Interviewer: The target is a probable flavin reductase from Aliivibrio fischeri, its FAD-binding FR-type domain: MIVDGRVSKIVLASIKNNIYKVFITVNSPIKFIAGQFVMVTINGKKCPFSIANCPTKNHEIELHIGSSNKDCSLDIIEYFVDALVEEVAIELDAPHGNAWLR

The starting nanobody, numbered sequentially along its chain: QVQLVESGGGLVQAGGSLRLSCAASRRFFIIVFMAWFRQAPGKEREFVAKIRSYTGRTTYGDSVKGRFTISRDKGKNTVYLQMDSLKPEDTAVYYCAALGVLLTVEELEETYYWGQGTQVTVSS

The predicted pose of the binder on its target:
């Protein structure tokens, strides 16, 4: 399912591990369960991001950058920063994954 | 504090070439775009070229279009300005500028940054 979102905040989560938190306000609620992820196309690559917030907050999506997308970390953060500064919508393909199989 | 450092300026004869570089080095500083401006004595600062970090899109001032090329080294936060077919009218102090954000645990800080400039002199 494709949902439009707007990046509302980016913060540094871990200096040591180069992990960032990206907060995205979505225009339509995403029904998901813990352990599911979103797909975002960045520089022509489909990048998965675990949905880090509680499913009960389904109008805001929190993503952690750097935990599972090692090969494109500079492109990923530049993408989200560009989207925040330019105040443009991004597309989220969500939800994905089967949390009970973890 | 973030600093932009220009290099590559100098004296060159008309028709010649120079390549300027500008480097920014700081962790958690994310550049949105980098740009070159120039200022000749007694004139207002003039836009020369801009490159956006994520898209790589470039924009040029009318007076340099087709002669100057801006490019970026993604791995080093370094931008270059290749200046070809130089004219005496290109004589100026060239400034590197960036729009960037510094990520912190508390908030994002968005600010424009400027270098100290490098002199380019084109003789007849």
């Amino acid at each position: 399912m494709i949902v439009d979102g707007r990046v509302s905040k980016i913060v540094l989560a871990s200096i040591k591990n180069n992990i960032y938190k990206v907060f995205i306000t979505v225009n339509s609620p995403i029904k998901f369960i813990a352990g599911q992820f979103v797909m975002v196309t960045i520089n022509g690559k489909k990048c998965p991001f675990s949905i880090a917030n509680c499913p009960t907050k389904n109008h805001e999506i929190e993503l952690h950058i750097g935990s599972s997308n090692k090969d494109c970390s500079l492109d990923i953060i530049e993408y989200f920063v560009d989207a925040l500064v330019e105040e443009v919508a991004i597309e989220l393909d969500a939800p994905h994954g089967n949390a009970w199989l973890r | 504090q973030v600093q932009l450092v220009e290099s590559g300026g100098g004296l060159v004869q008309a028709g010649g070439s120079l390549r300027l570089s500008c480097a920014a080095s700081r962790r958690f500083f994310i550049i949105v775009f980098m740009a070159w401006f120039r200022q000749a004595p007694g004139k207002e600062r003039e836009f020369v070229a801009k490159i956006r970090s994520y898209t790589g899109r470039t924009t040029y001032g009318d007076s340099v279009k087709g002669r100057f090329t801006i490019s970026r080294d993604k791995g080093k936060n370094t931008v270059y300005l290749q200046m070809d077919s130089l004219k005496p009218e290109d004589t100026a102090v060239y400034y590197c500028a960036a729009l960037g954000v510094l990520l912190t645990v508390e908030e994002l800080e968005e600010t424009y940054y400027w270098g100290q400039g490098t002199q380019v002199t084109v003789s007849s």

Designer: Every structure and effect described here is a computer prediction, not a measurement.

Interviewer: In the binder's CDR3, Val105 rests against the target's Leu12. Does valine 105 to glutamate hurt or help binding?

Designer: It helps, in the prediction, and this design becomes the running best. The glutamate only grazes the target's Val11, Leu12 and Ile15, so the contacts don't explain the gain.

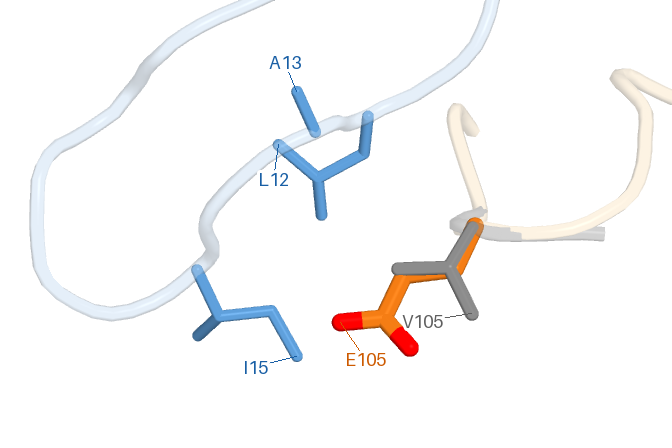
Valine 105 to glutamate near the target's Leu12, Ala13 and Ile15, with the old side chain gray, the new one orange and target residues blue. These views use one predicted model apiece and draw its polar contacts as dashes; the text follows the consensus of the predictions, so the two can differ.

Interviewer: The binder's Tyr54, in CDR2, lies against the target's Ile42, Glu78, Tyr79 and Asp82 and hydrogen-bonds to the Asn43 backbone. Its Leu103, in CDR3, meets the target's Tyr20 and Ile77. Do tyrosine 54 to methionine and leucine 103 to tryptophan make a weaker binder?

Designer: Yes, a far weaker one is predicted, with no dependable placement on the target. Methionine lacks the ring and hydroxyl, and tryptophan adds bulk, but this design can't apportion the blame.

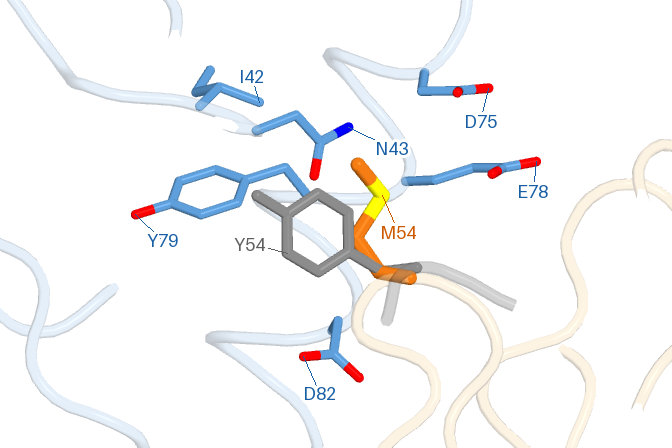
Tyrosine 54 to methionine, with the target's Ile42, Asn43, Glu78, Tyr79 and Asp82.

Interviewer: Is binding enhanced by leucine 103 to tryptophan alone, at that same contact with the target's Tyr20 and Ile77?

Designer: No, predicted binding is diminished, and the pose is again uncertain. Tryptophan is probably too large for this hydrophobic spot. The pair fared worse still, which suggests that losing Tyr54 carries its own cost.

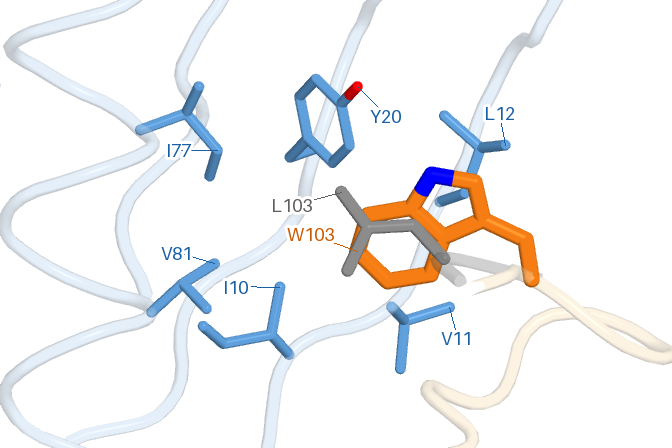
Leucine 103 to tryptophan, with the target's Ile10, Leu12, Tyr20 and Ile77.

Interviewer: The binder's Ile30, in CDR1, sits on Ile77, Glu78 and Val81 of a target helix, while its Ser53, in CDR2, brushes Glu78. Isoleucine 30 to valine with serine 53 to aspartate: keep or toss?

Designer: Toss; predicted binding worsens, and no convincing complex emerges. Valine offers less hydrophobic surface, and aspartate brings a negative charge near the target's Glu78. Either could be responsible.

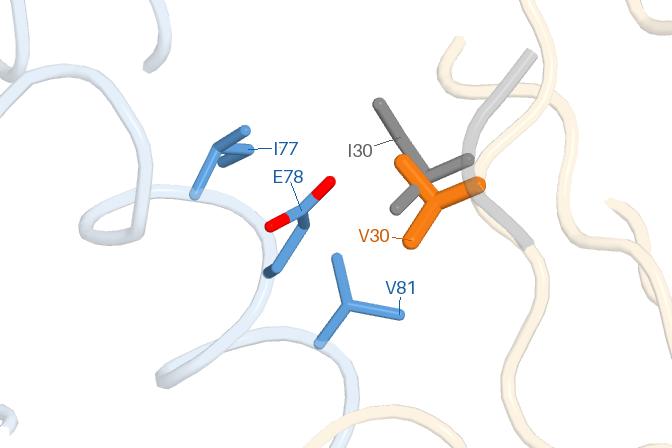
Isoleucine 30 to valine, with the target's Ile77, Glu78 and Val81.

Interviewer: The binder's Glu105 only skims the target's Val11, Leu12 and Ile15. Would you keep glutamate 105 to tyrosine or drop it?

Designer: Either way; predicted binding hardly shifts, so glutamate stays. Tyrosine lies against the target's Leu12 and Ala13 and hydrogen-bonds to the Ile15 backbone. Elsewhere, the binder's Leu103 reaches the target's Ile10, while its framework Lys74 loses a salt bridge to Asp75. The gains and the loss may cancel.

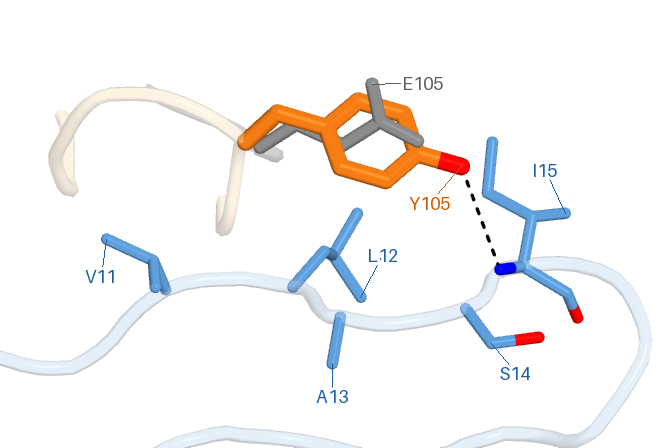
Glutamate 105 to tyrosine, with the target's Leu12, Ala13 and Ile15.

Interviewer: The binder's Tyr54 sits against the helix and the target's Asn43, and its Thr104, in CDR3, makes a backbone-to-backbone hydrogen bond with the target's Leu12. How does binding shift, if at all, with tyrosine 54 to asparagine and threonine 104 to isoleucine?

Designer: It shifts far downward in the prediction, leaving no trustworthy pose. Asparagine can't cover the surface a ring does, and isoleucine gives up a hydroxyl, but their effects can't be separated here.

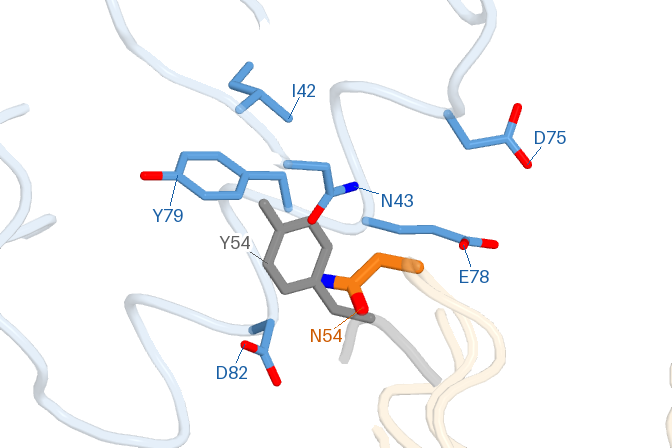
Tyrosine 54 to asparagine, with the target's Ile42, Asn43, Glu78, Tyr79 and Asp82.

Interviewer: The binder's Leu103 touches the target's Tyr20 and Ile77, and Thr104 pairs with its Leu12. Do leucine 103 to serine and threonine 104 to phenylalanine hurt or help?

Designer: They are predicted to hurt, and the binder's position becomes unclear. Serine may leave hydrophobic surface uncovered, or phenylalanine may disturb the backbone pairing.

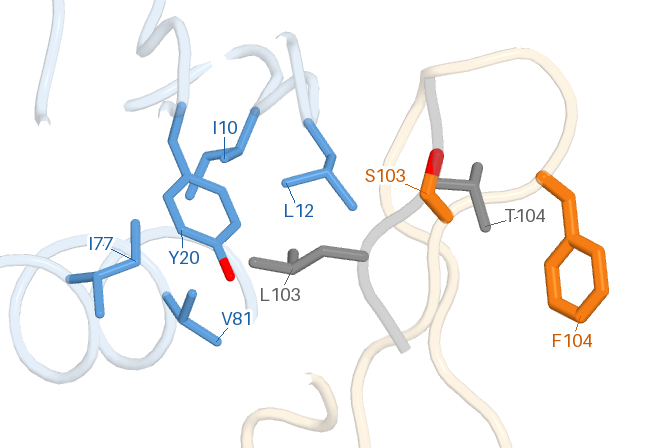
Leucine 103 to serine and threonine 104 to phenylalanine, with the target's Ile10, Leu12, Tyr20 and Ile77.

Interviewer: Back to the binder's Glu105 and its light touch on the target's Val11, Leu12 and Ile15. Does glutamate 105 to isoleucine weaken binding?

Designer: Not weaker, just about equivalent in the prediction, so the running best stands. Isoleucine settles against the target's Leu12 and Ile15, and the binder's Leu103 picks up Ile10. As with tyrosine, extra packing here seems to buy little.

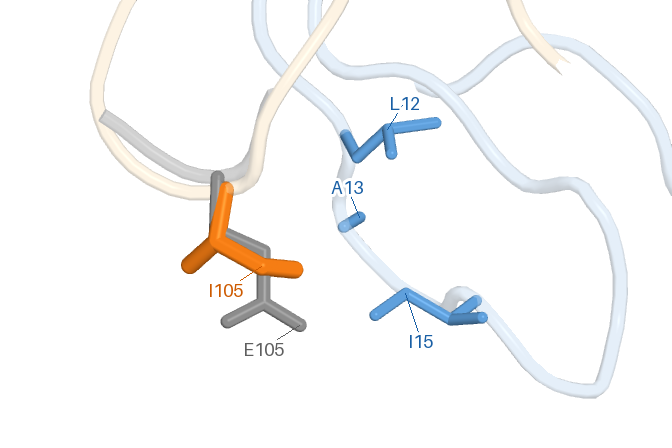
Glutamate 105 to isoleucine, with the target's Leu12, Ala13 and Ile15.

Interviewer: The binder's Arg52, in CDR2, forms salt bridges with the target's Asp82 and Glu86 and leans on the latter. Is binding enhanced by arginine 52 to lysine?

Designer: No, predicted binding is essentially unaltered, and arginine stays. Lysine keeps both salt bridges, though not the packing on Glu86, and the binder's Leu103 again reaches the target's Ile10. The positive charge is probably what counts beside these acidic helix residues.

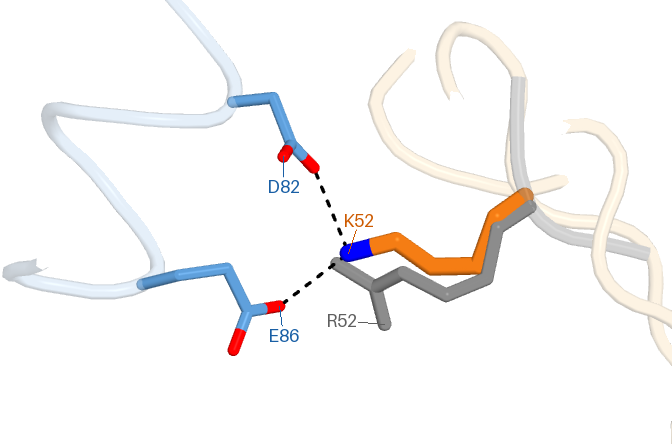
Arginine 52 to lysine, with the target's Asp82 and Glu86.

Interviewer: The binder's Tyr54 spans the target's Ile42, Asn43, Glu78, Tyr79 and Asp82. Tyrosine 54 to aspartate: keep or toss?

Designer: Toss; predicted binding worsens sharply, with no reliable pose. Losing the ring's broad contact probably matters, as methionine and asparagine also hinted, and aspartate may additionally be repelled by the target's Glu78 and Asp82.

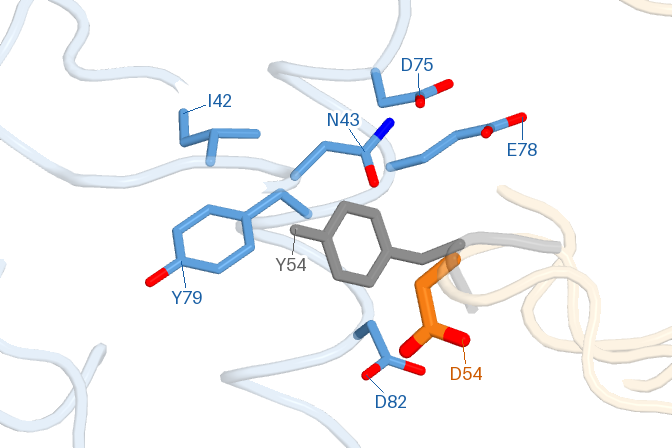
Tyrosine 54 to aspartate, laid onto the earlier design's pose, with the target's Asn43, Glu78, Tyr79 and Asp82.

Interviewer: The binder's Thr104 holds the target's Leu12 through its backbone. Would you keep threonine 104 to tyrosine or drop it?

Designer: Drop it; predicted binding suffers, and the complex is poorly defined. Tyrosine has the same backbone atoms, so the contact alone doesn't explain this. Threonine, small and polar, may suit the local loop shape better.

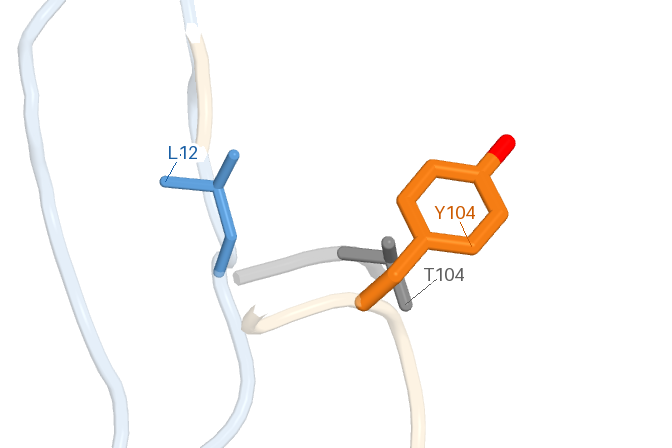
Threonine 104 to tyrosine, with the target's Leu12.

Interviewer: How does binding shift, if at all, with leucine 103 to isoleucine, where the binder meets the target's Tyr20 and Ile77?

Designer: It is predicted to shift upward, making this the running best. Isoleucine keeps both contacts and adds the target's Ile10, Val11 and Leu12. It is the same size as leucine but branches nearer the backbone, which seems to fit better between strand and helix.

The rest adjusts too. The binder's Lys50 gains a salt bridge to Glu86 and its Leu108 reaches Val81, while its Phe28, Ile30 and Tyr54 let go of the target's Ile15, Glu78 and Ile42, respectively.

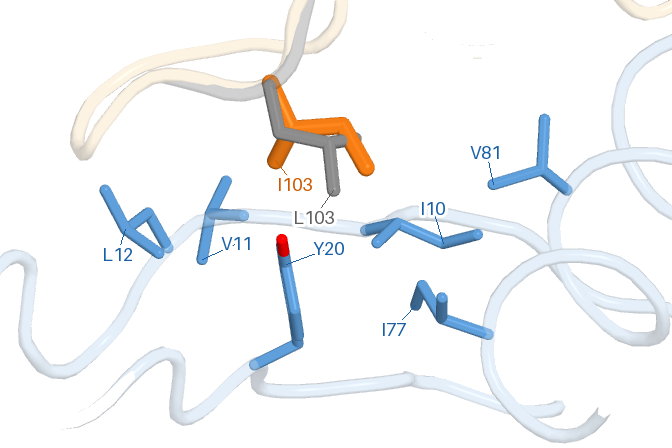
Leucine 103 to isoleucine, with the target's Ile10, Val11, Leu12, Tyr20 and Ile77.

Interviewer: The binder's Val101, in CDR3, rests on Val81 of the target's helix. Does valine 101 to serine hurt or help?

Designer: It hurts badly in the prediction, and no clear pose remains. A small polar side chain probably can't replace that hydrophobic contact, though valine may also help shape the loop.

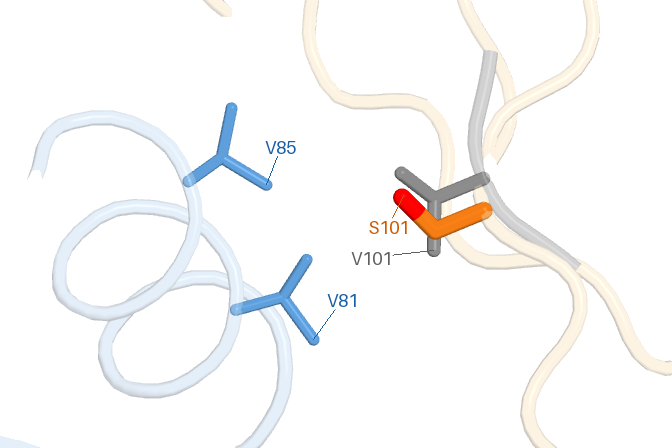
Valine 101 to serine, with the target's Val81 and Val85.

Interviewer: The binder's Arg57, in CDR2, has no consistent target contact, and its Glu107, in CDR3, just grazes the target's Ile10 and Val11. Do arginine 57 to serine and glutamate 107 to glycine make a weaker binder?

Designer: Not weaker; far stronger, in fact, by prediction, and both swaps enter the running best. Serine still makes no lasting contact, and glycine remains at the fringe. The binder's Ile30 regains the target's Glu78, and its Ile103 reaches Val81 as its Leu108 leaves it. Those small changes don't explain so large a gain. Glycine might let CDR3 settle differently, but neither swap can be credited alone.

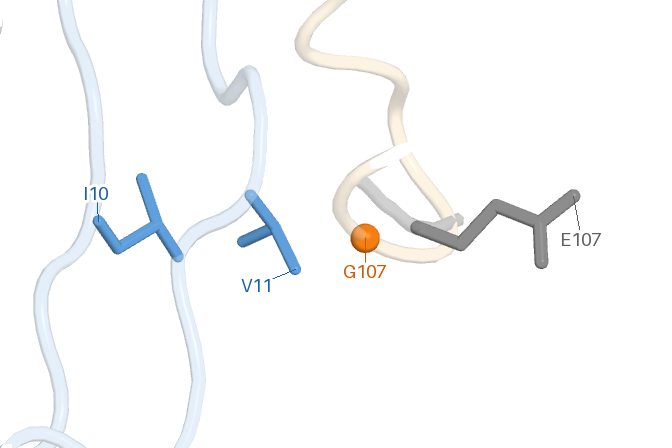
Glutamate 107 to glycine, with the target's Ile10 and Val11.

Interviewer: The binder's Ile103 now touches the target's Ile10, Val11, Leu12, Tyr20, Ile77 and Val81. Is binding enhanced by isoleucine 103 to threonine?

Designer: No, predicted binding is greatly diminished. Threonine keeps Val11, Leu12 and Tyr20 but loses Ile10 and the helix residues Ile77 and Val81. It branches like isoleucine, so branching alone isn't enough; it is probably too short and polar to bridge this patch.

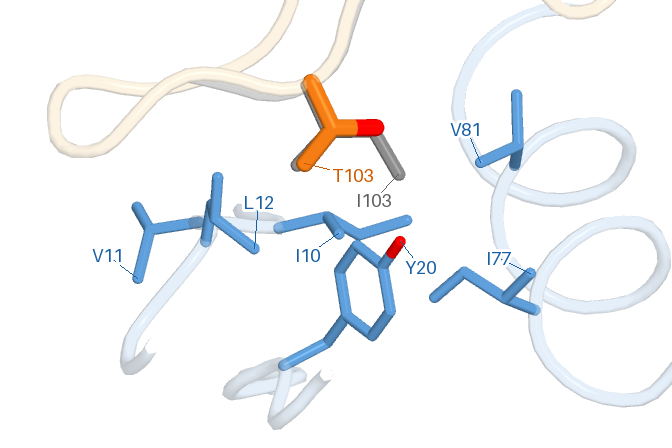
Isoleucine 103 to threonine, with the target's Ile10, Val11, Leu12, Tyr20, Ile77 and Val81.

Interviewer: The binder's Ile30 sits on the target's Glu78 and Val81. Its Tyr54 now lies against Asp75, Glu78, Tyr79 and Asp82, with a hydrogen bond to Asn43. Isoleucine 30 to leucine with tyrosine 54 to aspartate: keep or toss?

Designer: Toss; predicted binding falls steeply, without a credible pose. The aspartate was very costly by itself earlier, so it is the likely cause, and we learn little about the leucine.

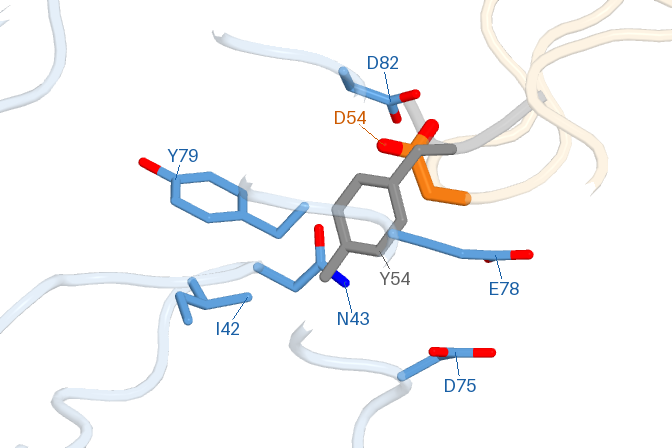
Tyrosine 54 to aspartate, with the target's Asn43, Asp75, Glu78, Tyr79 and Asp82.

Interviewer: The binder's Glu105 now brushes only the target's Val11 and Leu12. Would you keep glutamate 105 to valine, restoring the original residue, or drop it?

Designer: Either way; predicted binding stays about level, so glutamate remains. Valine rests on the target's Leu12 again. Glutamate's early advantage doesn't show here, which suggests that it depended on the rest of the design.

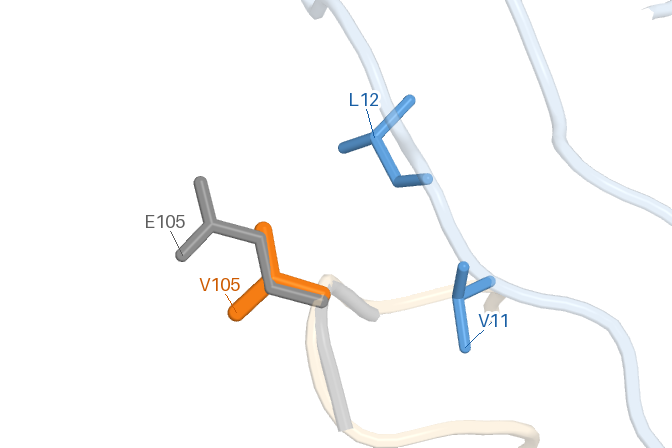
Glutamate 105 to valine, with the target's Val11 and Leu12.

Interviewer: Which design comes out best overall?

Designer: The one carrying valine 105 to glutamate, leucine 103 to isoleucine, arginine 57 to serine and glutamate 107 to glycine. It is predicted to bind far better than the starting nanobody, with moderate confidence in the modelled interface.

Its sequence is: QVQLVESGGGLVQAGGSLRLSCAASRRFFIIVFMAWFRQAPGKEREFVAKIRSYTGSTTYGDSVKGRFTISRDKGKNTVYLQMDSLKPEDTAVYYCAALGVLITEEGLEETYYWGQGTQVTVSS

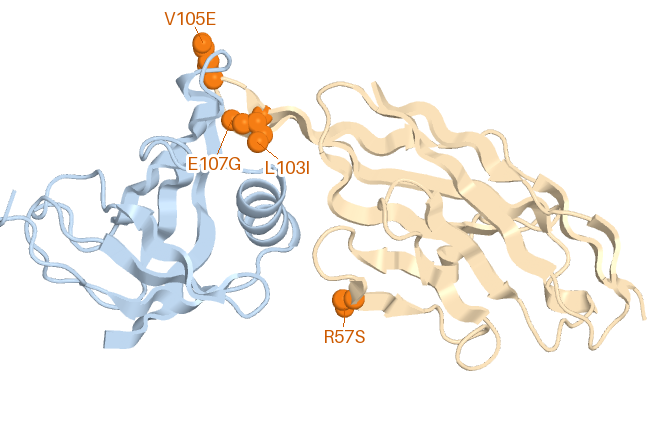
The whole final complex, with the target pale blue, the binder pale orange and side chains that differ from the start as orange spheres.

Interviewer: What does this target want from a binder?

Designer: The predictions favor hydrophobic cover for the patch running from its Ile10 and Leu12 across Tyr20 to Ile77 and Val81. On the binder, isoleucine fits best among the residues tried at 103, supported by Val101. Ile30, Val32 and Leu108 also contact the helix, though none is tested alone. Thr104 is worth keeping where the backbones pair.

Along the helix's acidic side, the predictions favor tyrosine at binder position 54 and a positive charge at 52, either arginine or lysine. The binder's Arg26 and Lys50 add modelled salt bridges to the target's Glu78 and Glu86. Binder position 105 is tolerant, and Ser57 with Gly107 is favored as a pair.

The predictions argue against small polar residues at 101 or 103, bulky rings at 103 or 104, and replacing Tyr54, particularly with a negative charge facing that acidic helix.